Nanobody design against an RNF180-like ligase

The target was the E3 ubiquitin-protein ligase RNF180-like from Thripinae.

Target sequence: MAVVLQCGKCRHELIRETPTHSAVLTAHGEESQADPKPDGSKCSDVCQSSHWFLKDTAAPWISDLISKAEWTKGKLNCPNCDARIGSFDFVSTSKCACRSHVLPAVHFVKSKVDSKLQGTDLLAALKK

Starting nanobody, numbered sequentially rather than by an antibody scheme: QVQLQESGGGLVQAGGSLRLSCAASGGTLIRYYLAWFRQAPGKAREFAAGIPGGGSRTDYEDSVKGRFTISRDNAKNTMYLQMNSLKPEDTAVYYCAAVSLSRGGKIRLPSSYDYWGKGTQVTVSS

Modelled complex:
């Protein structure tokens, strides 16, 4: 199954995870194939509830924007409808409320995107 | 794979200055959070200074604030540590280290870093 994040306004595909391409991070920078679970800290619970944290390599269009901004900071707008869906910030190095972790630099705002399990039904594909 | 090499260490009298360099090969440093760690004889490796890819929001351990300045030159793929007003307690092996900036994490912990140099000795005599 592929986890896909889509623009909440126009449903344009923003990122797509595959078995060989992980894109999503926890607030503490750990890779995750699904919506990350809290690690028992209140900081992780708060940060995870409002943001999808992402690798800078989550999609080529994101990597391109980061490179054009010379790894400083910028907006992430939907490539299709230009709605604001998130941002990146490599300069301020925001910390969790617990102050022990620097948050991942790239995020979507959860209220601006939809998550889907996308693609072929794996069970149906295996029956063929 | 990024490979890191420190240089610029040596013997200096207290109150003196040194500039350390950390050159990278096998990849570019711009996408990494970079740090200097130091390890005094018989002690654990400890964070000294850190700098993000964008270069402006630096972080320093309290005992070096105001004396040490971390910087980077992306065109030369190199990080620097300017050390002024050196004290005997600054005597240590200094290591440069790198970790992906997009992941974040506990940037003051050595275990958070993926790439390390071999270290350069700094000795401060009284």
């Amino acid at each position: 199954m592929a986890v896909v994040l889509q623009c909440g306004k126009c449903r344009h595909e923003l990122i797509r995870e595959t078995p060989t391409h992980s894109a999503v991070l926890t607030a503490h920078g750990e890779e995750s194939q699904a919506d990350p679970k809290p690690d028992g800290s209140k900081c992780s619970d708060v940060c995870q509830s409002s943001h999808w944290f992402l690798k800078d390599t989550a999609a080529p269009w994101i990597s391109d924007l980061i490179s054009k901004a010379e790894w400083t900071k910028g907006k992430l707008n939907c490539p299709n409808c230009d709605a604001r869906i998130g941002s990146f910030d490599f300069v301020s190095t925001s910390k969790c409320a617990c102050r022990s972790h620097v948050l991942p630099a790239v995020h979507f705002v959860k209220s601006k995107v939809d998550s889907k399990l996308q693609g072929t039904d794996l069970l149906a594909a295996l029956k063929k | 794979q990024v490979q890191l090499q420190e240089s610029g260490g040596g013997l200096v009298q207290a109150g003196g200055s040194l500039r350390l360099s950390c050159a990278a090969s096998g990849g570019t440093l711009i996408r990494y959070y970079l740090a200097w760690f130091r390890q005094a004889p018989g002690k654990a490796r400890e964070f000294a200074a850190g700098i993000p890819g964008g270069g402006s929001r630096t972080d320093y351990e309290d005992s070096v604030k105001g004396r040490f300045t971390i910087s980077r030159d992306n065109a030369k793929n190199t990080m620097y540590l300017q050390m002024n007003s050196l004290k005997p307690e600054d005597t240590a092996v200094y290591y440069c280290a790198a970790v992906s900036l997009s992941r974040g994490g506990k940037i003051r912990l050595p275990s958070s870093y993926d790439y390390w140099g071999k270290g350069t000795q700094v000795t401060v005599s009284s």

All structures and binding effects described here were computed, not measured.

The first variant combined K106R and P110A in the binder's CDR3. Lys106 lay against target Ser100 and His101, while Pro110 had no lasting contact. Predicted affinity rose, and this became the parent sequence. Arg106 packed against His101 and hydrogen-bonded to it, Ala110 made no steady contact, and binder Ile30 gained one with target Val91. Arginine's extra hydrogen-bond donors may have helped, although neither edit was tested alone.

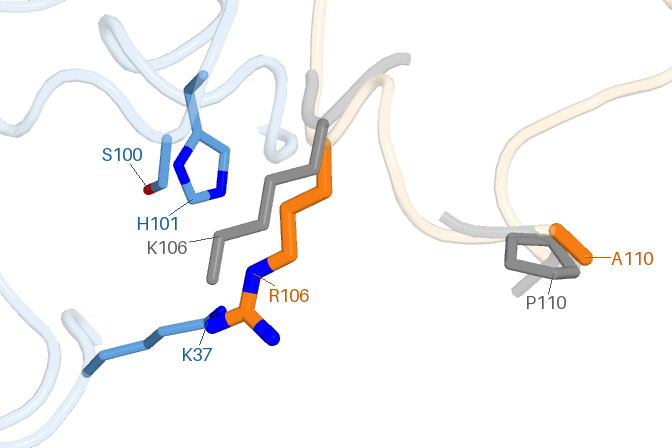
K106R and P110A with target Ser100 and His101, showing old side chains in gray, new ones in orange and target residues in blue. These views use one predicted model apiece and draw its polar contacts as dashes; the text goes by what most predictions agree on, which may be fewer bonds.

Next came S56T in CDR2, where Ser56 grazed target Ser92, and I107V in CDR3, where Ile107 rested on target Val102. The variant ranked lower and was dropped. Val107 kept its contact, Thr56 brushed target Val91, and binder Ile30 and Tyr33 picked up target Trp71 and Thr93, respectively. Losses elsewhere may have outweighed these gains: Val91 lost its packing with Ile30 and its backbone hydrogen bond with binder Gly54, and the salt bridge from binder Asp59 to target Lys95 disappeared.

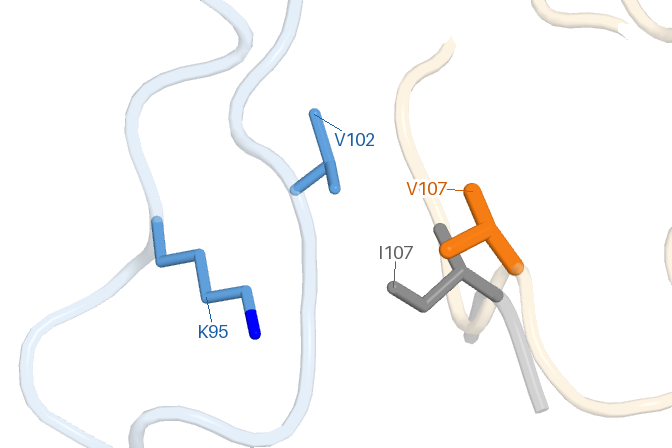
I107V with target Lys95 and Val102.

L101S and R103K both altered CDR3. Leu101 packed against target Phe90 and shared a backbone hydrogen bond with target Ala105, while Arg103 skimmed the target loops around Leu25 and Pro104. Predicted affinity fell sharply. The binder could not be placed reliably, possibly because a small polar serine cannot cover an aromatic ring as leucine does.

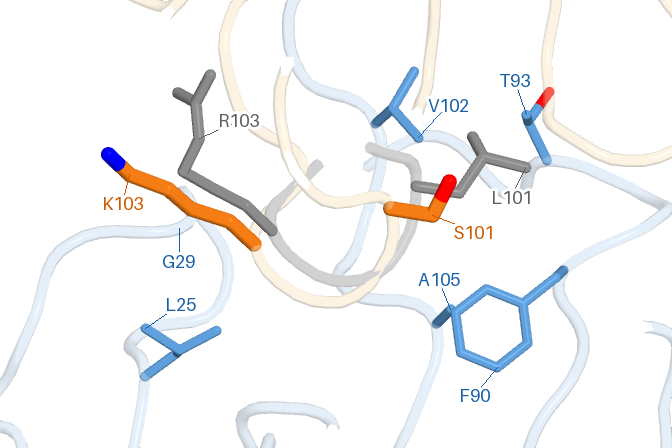
L101S and R103K with target Leu25, Phe90 and Ala105.

R31Y replaced the CDR1 arginine lying against target Trp71 and Phe90, and G104S replaced a CDR3 glycine that lightly touched target Val102, Leu103 and Pro104. This pair ranked far lower, with no dependable binding geometry. Arginine's charged, flat tip suits aromatic rings, and glycine permits tight turns, so either loss could have mattered.

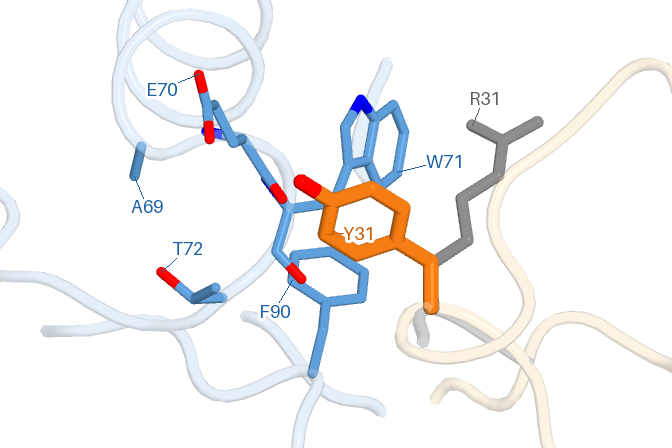
R31Y overlaid on the parent's pose, with target Trp71 and Phe90.

L101P returned to the leucine beside target Phe90 and Ala105, together with S102N, at a serine that hydrogen-bonded to target Asp56 and also touched Phe90. Predicted affinity fell steeply, and the new contacts were uncertain. Proline restricts the backbone and lacks an amide hydrogen, which may have disrupted the pairing with Ala105.

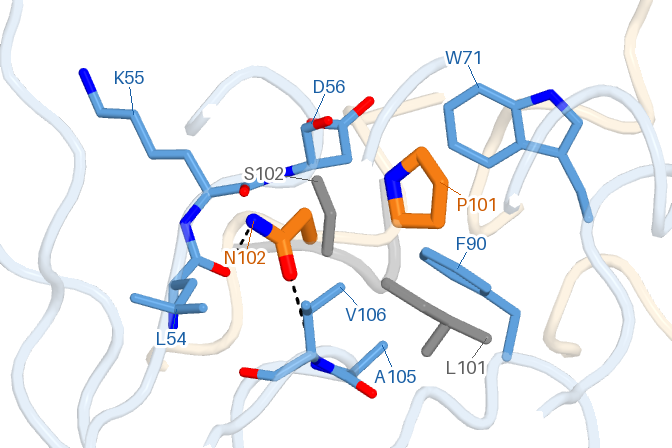
L101P and S102N with target Asp56, Phe90 and Ala105.

R31S shortened the side chain resting on target Trp71 and Phe90, while D59Y replaced the CDR2 aspartate paired with target Lys95. The variant ranked far lower and had no clear placement. Serine offers little packing surface and tyrosine cannot form the salt bridge, so both were plausible causes.

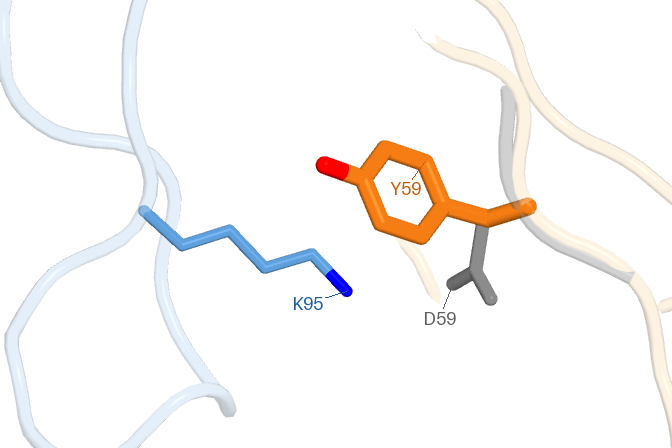
D59Y overlaid on the parent's pose, with target Lys95.

L101A and G104A put alanine at the binder positions beside target Phe90 and Pro104. A large fall in predicted affinity followed, without a trustworthy complex. As with the other Leu101 replacements, reduced hydrophobic bulk was a possible cause, but a second edit had accompanied each one.

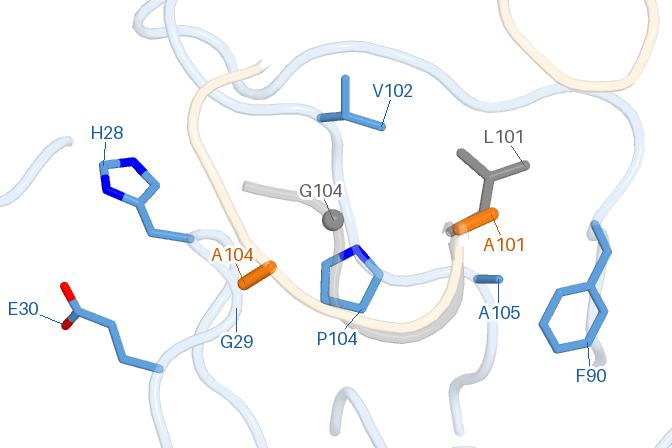
L101A and G104A overlaid on the parent's pose, with target Phe90 and Pro104.

Y33F removed the hydroxyl from a CDR1 tyrosine that grazed target Val102, and R106F replaced the arginine bonded to target His101. The result ranked far lower, and its interface was unresolved. Phenylalanine's side chain cannot make ordinary hydrogen bonds, suggesting that polarity mattered at one or both sites.

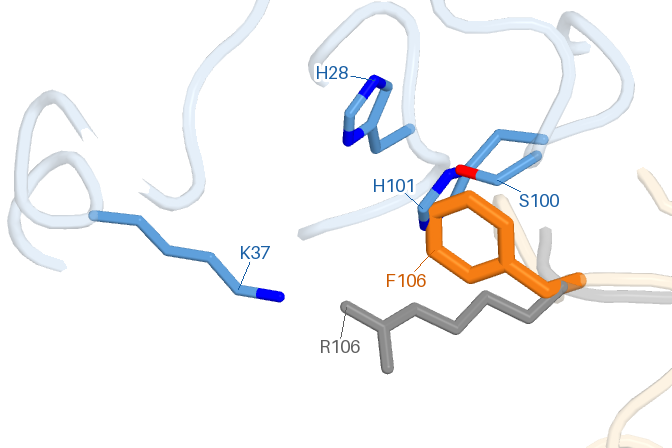
R106F overlaid on the parent's pose, with target Ser100 and His101.

V99K changed a CDR3 valine with no lasting target contact, and I107V again trimmed the side chain on target Val102. Predicted affinity rose greatly, and the variant became the parent sequence, retaining K106R and P110A. Lys99 made no steady contact, Val107 stayed on Val102, and binder Tyr33 gained packing with target Thr93. The binder lost Ile30's contact with target Val91, Asp59's salt bridge and Arg106's hydrogen bond.

These contacts did not explain the gain. I107V had ranked lower when paired with S56T on the same parent, which suggests that Lys99 helped, perhaps by shaping the loop, or that Thr56 had masked a benefit of Val107.

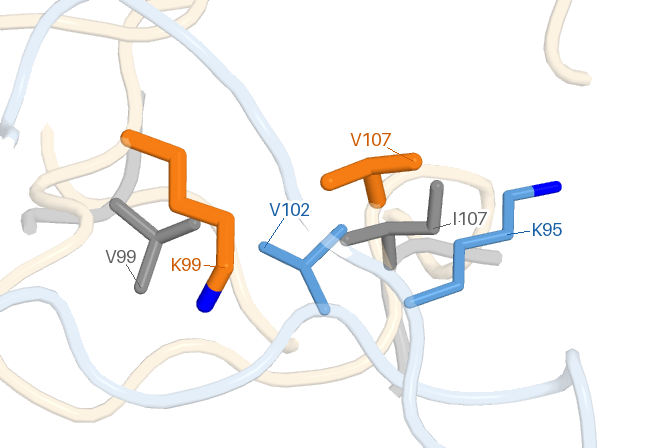
V99K and I107V with target Lys95 and Val102.

In the new parent, Y33D and R106T replaced side chains resting on target Thr93 and His101, respectively. The variant ranked far lower, with no reliable arrangement of the two proteins. Both replacements were shorter and may have failed to reach their partners.

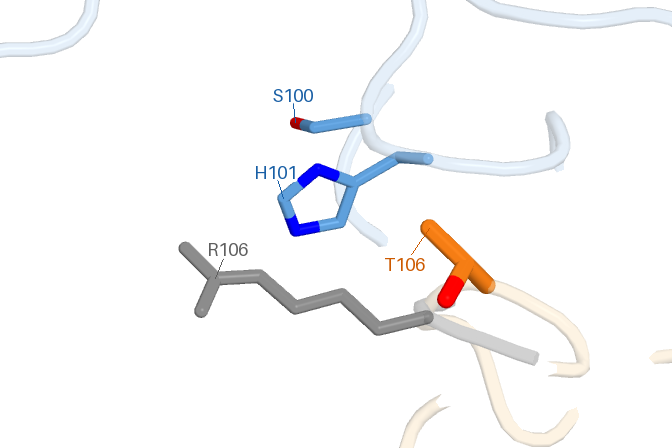
R106T overlaid on the parent's pose, with target Ser100 and His101.

I30S altered the CDR1 isoleucine against target Thr72, and P52I the CDR2 proline that brushed target Val91 and Thr93. Predicted affinity fell heavily, leaving the contacts undefined. Serine may have given up useful packing, or replacing proline may have shifted binder Gly53 and Gly54, whose backbones bonded to Val91.

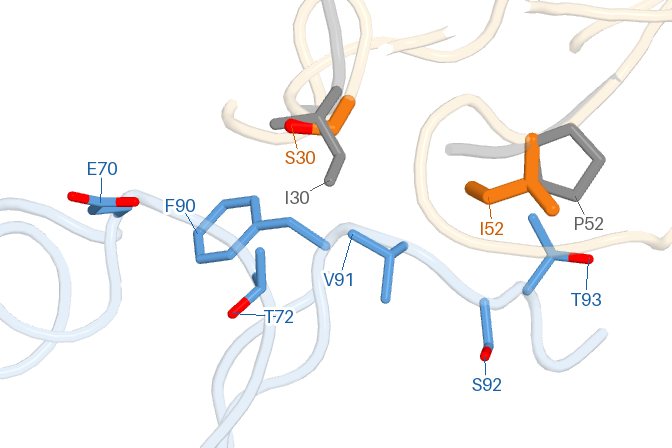
I30S and P52I overlaid on the parent's pose, with target Thr72, Val91 and Thr93.

R103L was paired with R106N, at the contact with target His101. In this parent, Arg103 touched target Leu25, hydrogen-bonded to the backbone of target Gly29 and formed a salt bridge with target Glu31, although it lay near the like-charged target Lys55. The pair ranked far lower and gave no credible placement. Leucine could supply packing but neither polar interaction, a likely contributor.

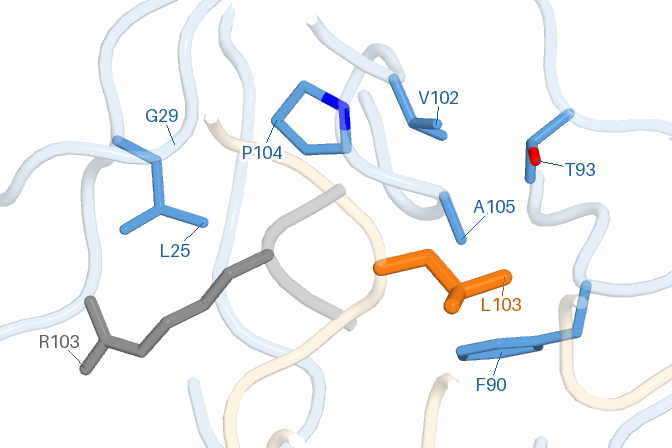
R103L with target Leu25, Gly29 and Pro104.

R31Y was then combined with S102E, changing the binder residues against target Trp71 and Asp56. Predicted affinity fell markedly, and no dependable interface emerged. Glutamate would put a negative charge beside Asp56, though Tyr31 had now appeared in two poorly ranked variants and could also have been responsible.

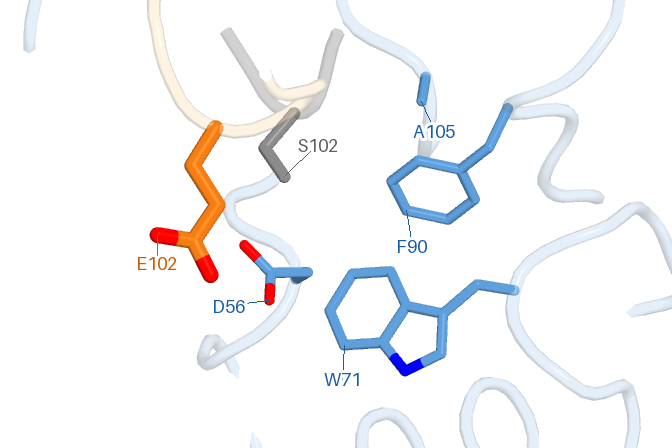
S102E overlaid on the parent's pose, with target Asp56, Trp71 and Phe90.

G53L in CDR2 and G105S in CDR3 added side chains to glycines whose backbones hydrogen-bonded to those of target Val91 and Val102, respectively. The variant ranked far lower, its position on the target uncertain. Such close backbone pairing may leave little room for a side chain.

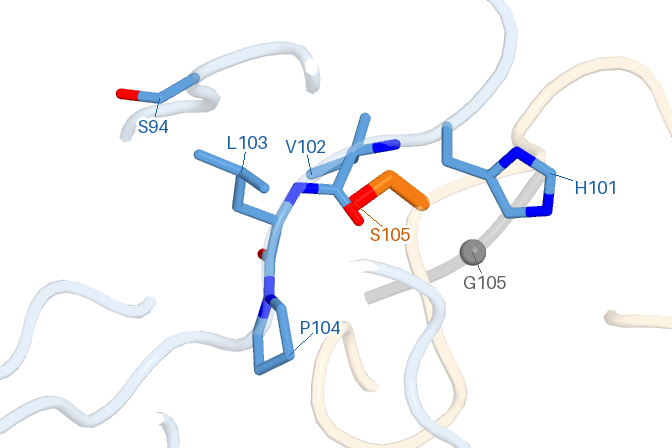
G105S overlaid on the parent's pose, with target His101, Val102 and Leu103.

R31L and R103Y exchanged the arginine on target Trp71 and the one reaching target Leu25, Gly29 and Glu31. Predicted affinity fell far below the parent's, without a settled binding mode. Both replacements were bulky but neutral, suggesting that size alone could not stand in for arginine at one or both sites.

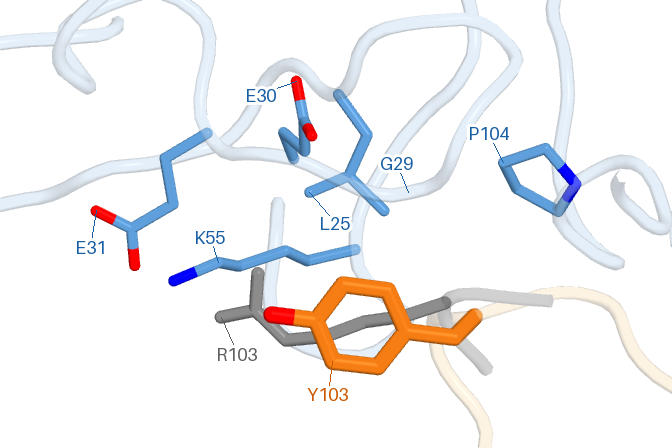
R103Y with target Leu25, Gly29, Glu31 and Lys55.

P52L changed the proline skimming target Val91 and Thr93, and S102W the serine bonded to target Asp56. This variant ranked far lower and could not be positioned with confidence. Tryptophan may have crowded a site suited to a small hydroxyl, while leucine may have loosened CDR2.

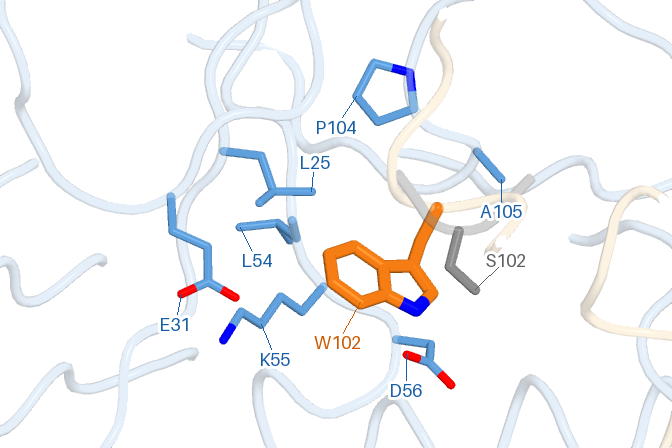
S102W with target Leu54, Lys55 and Asp56.

R103K kept a positive charge on the residue paired with target Glu31, while G104P replaced the glycine grazing target Val102, Leu103 and Pro104. The fall in predicted affinity was large, and no contacts could be assigned reliably. Lysine may not reproduce arginine's hydrogen-bond geometry, and proline may have distorted the turn.

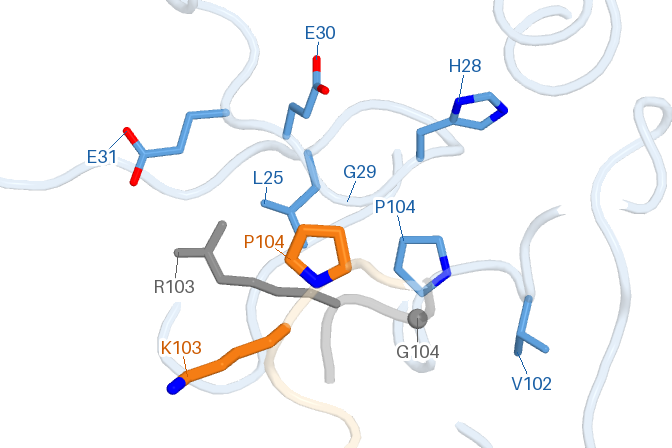
R103K and G104P overlaid on the parent's pose, with target Gly29, Glu31 and Pro104.

The best design carried V99K, K106R, I107V and P110A. It ranked far higher than the starting nanobody, and its interface was predicted with confidence.

Final sequence: QVQLQESGGGLVQAGGSLRLSCAASGGTLIRYYLAWFRQAPGKAREFAAGIPGGGSRTDYEDSVKGRFTISRDNAKNTMYLQMNSLKPEDTAVYYCAAKSLSRGGRVRLASSYDYWGKGTQVTVSS

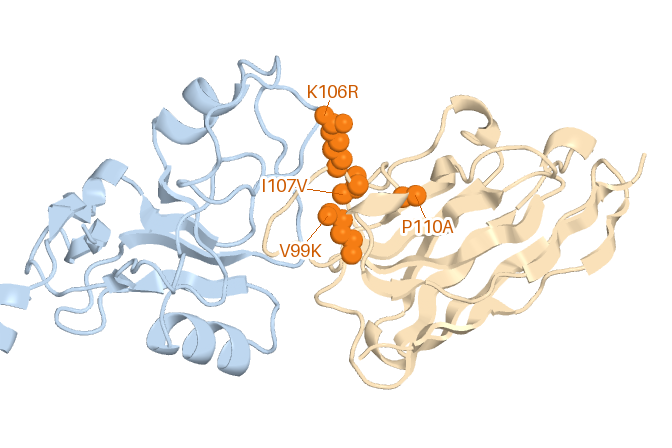
The final complex, with the target in pale blue, the binder in pale orange and side chains that differ from the start as orange spheres.

The predictions favored a binder that paired its backbone with the target's loops: Gly53 and Gly54 with target Val91, Leu101 with target Ala105, and Gly105 with target Val102. In CDR3, the preferred design had a small hydrogen-bond donor at 102 for target Asp56, arginine at 103 for target Gly29 and Glu31, a long basic residue at 106 against target His101, and a branched hydrophobic residue at 107 on target Val102. In CDR1, Ile30, Arg31 and Tyr33 supplied broad packing surfaces for target Thr72, Trp71 and Thr93. Binder Lys99 appeared worth keeping despite its lack of steady contact.

The predictions disfavored variants that replaced the interface glycines or Pro52, shrank Leu101, enlarged Ser102 or removed the interface arginines. Because all edits came in pairs, these preferences are firmer for the combinations than for any single position.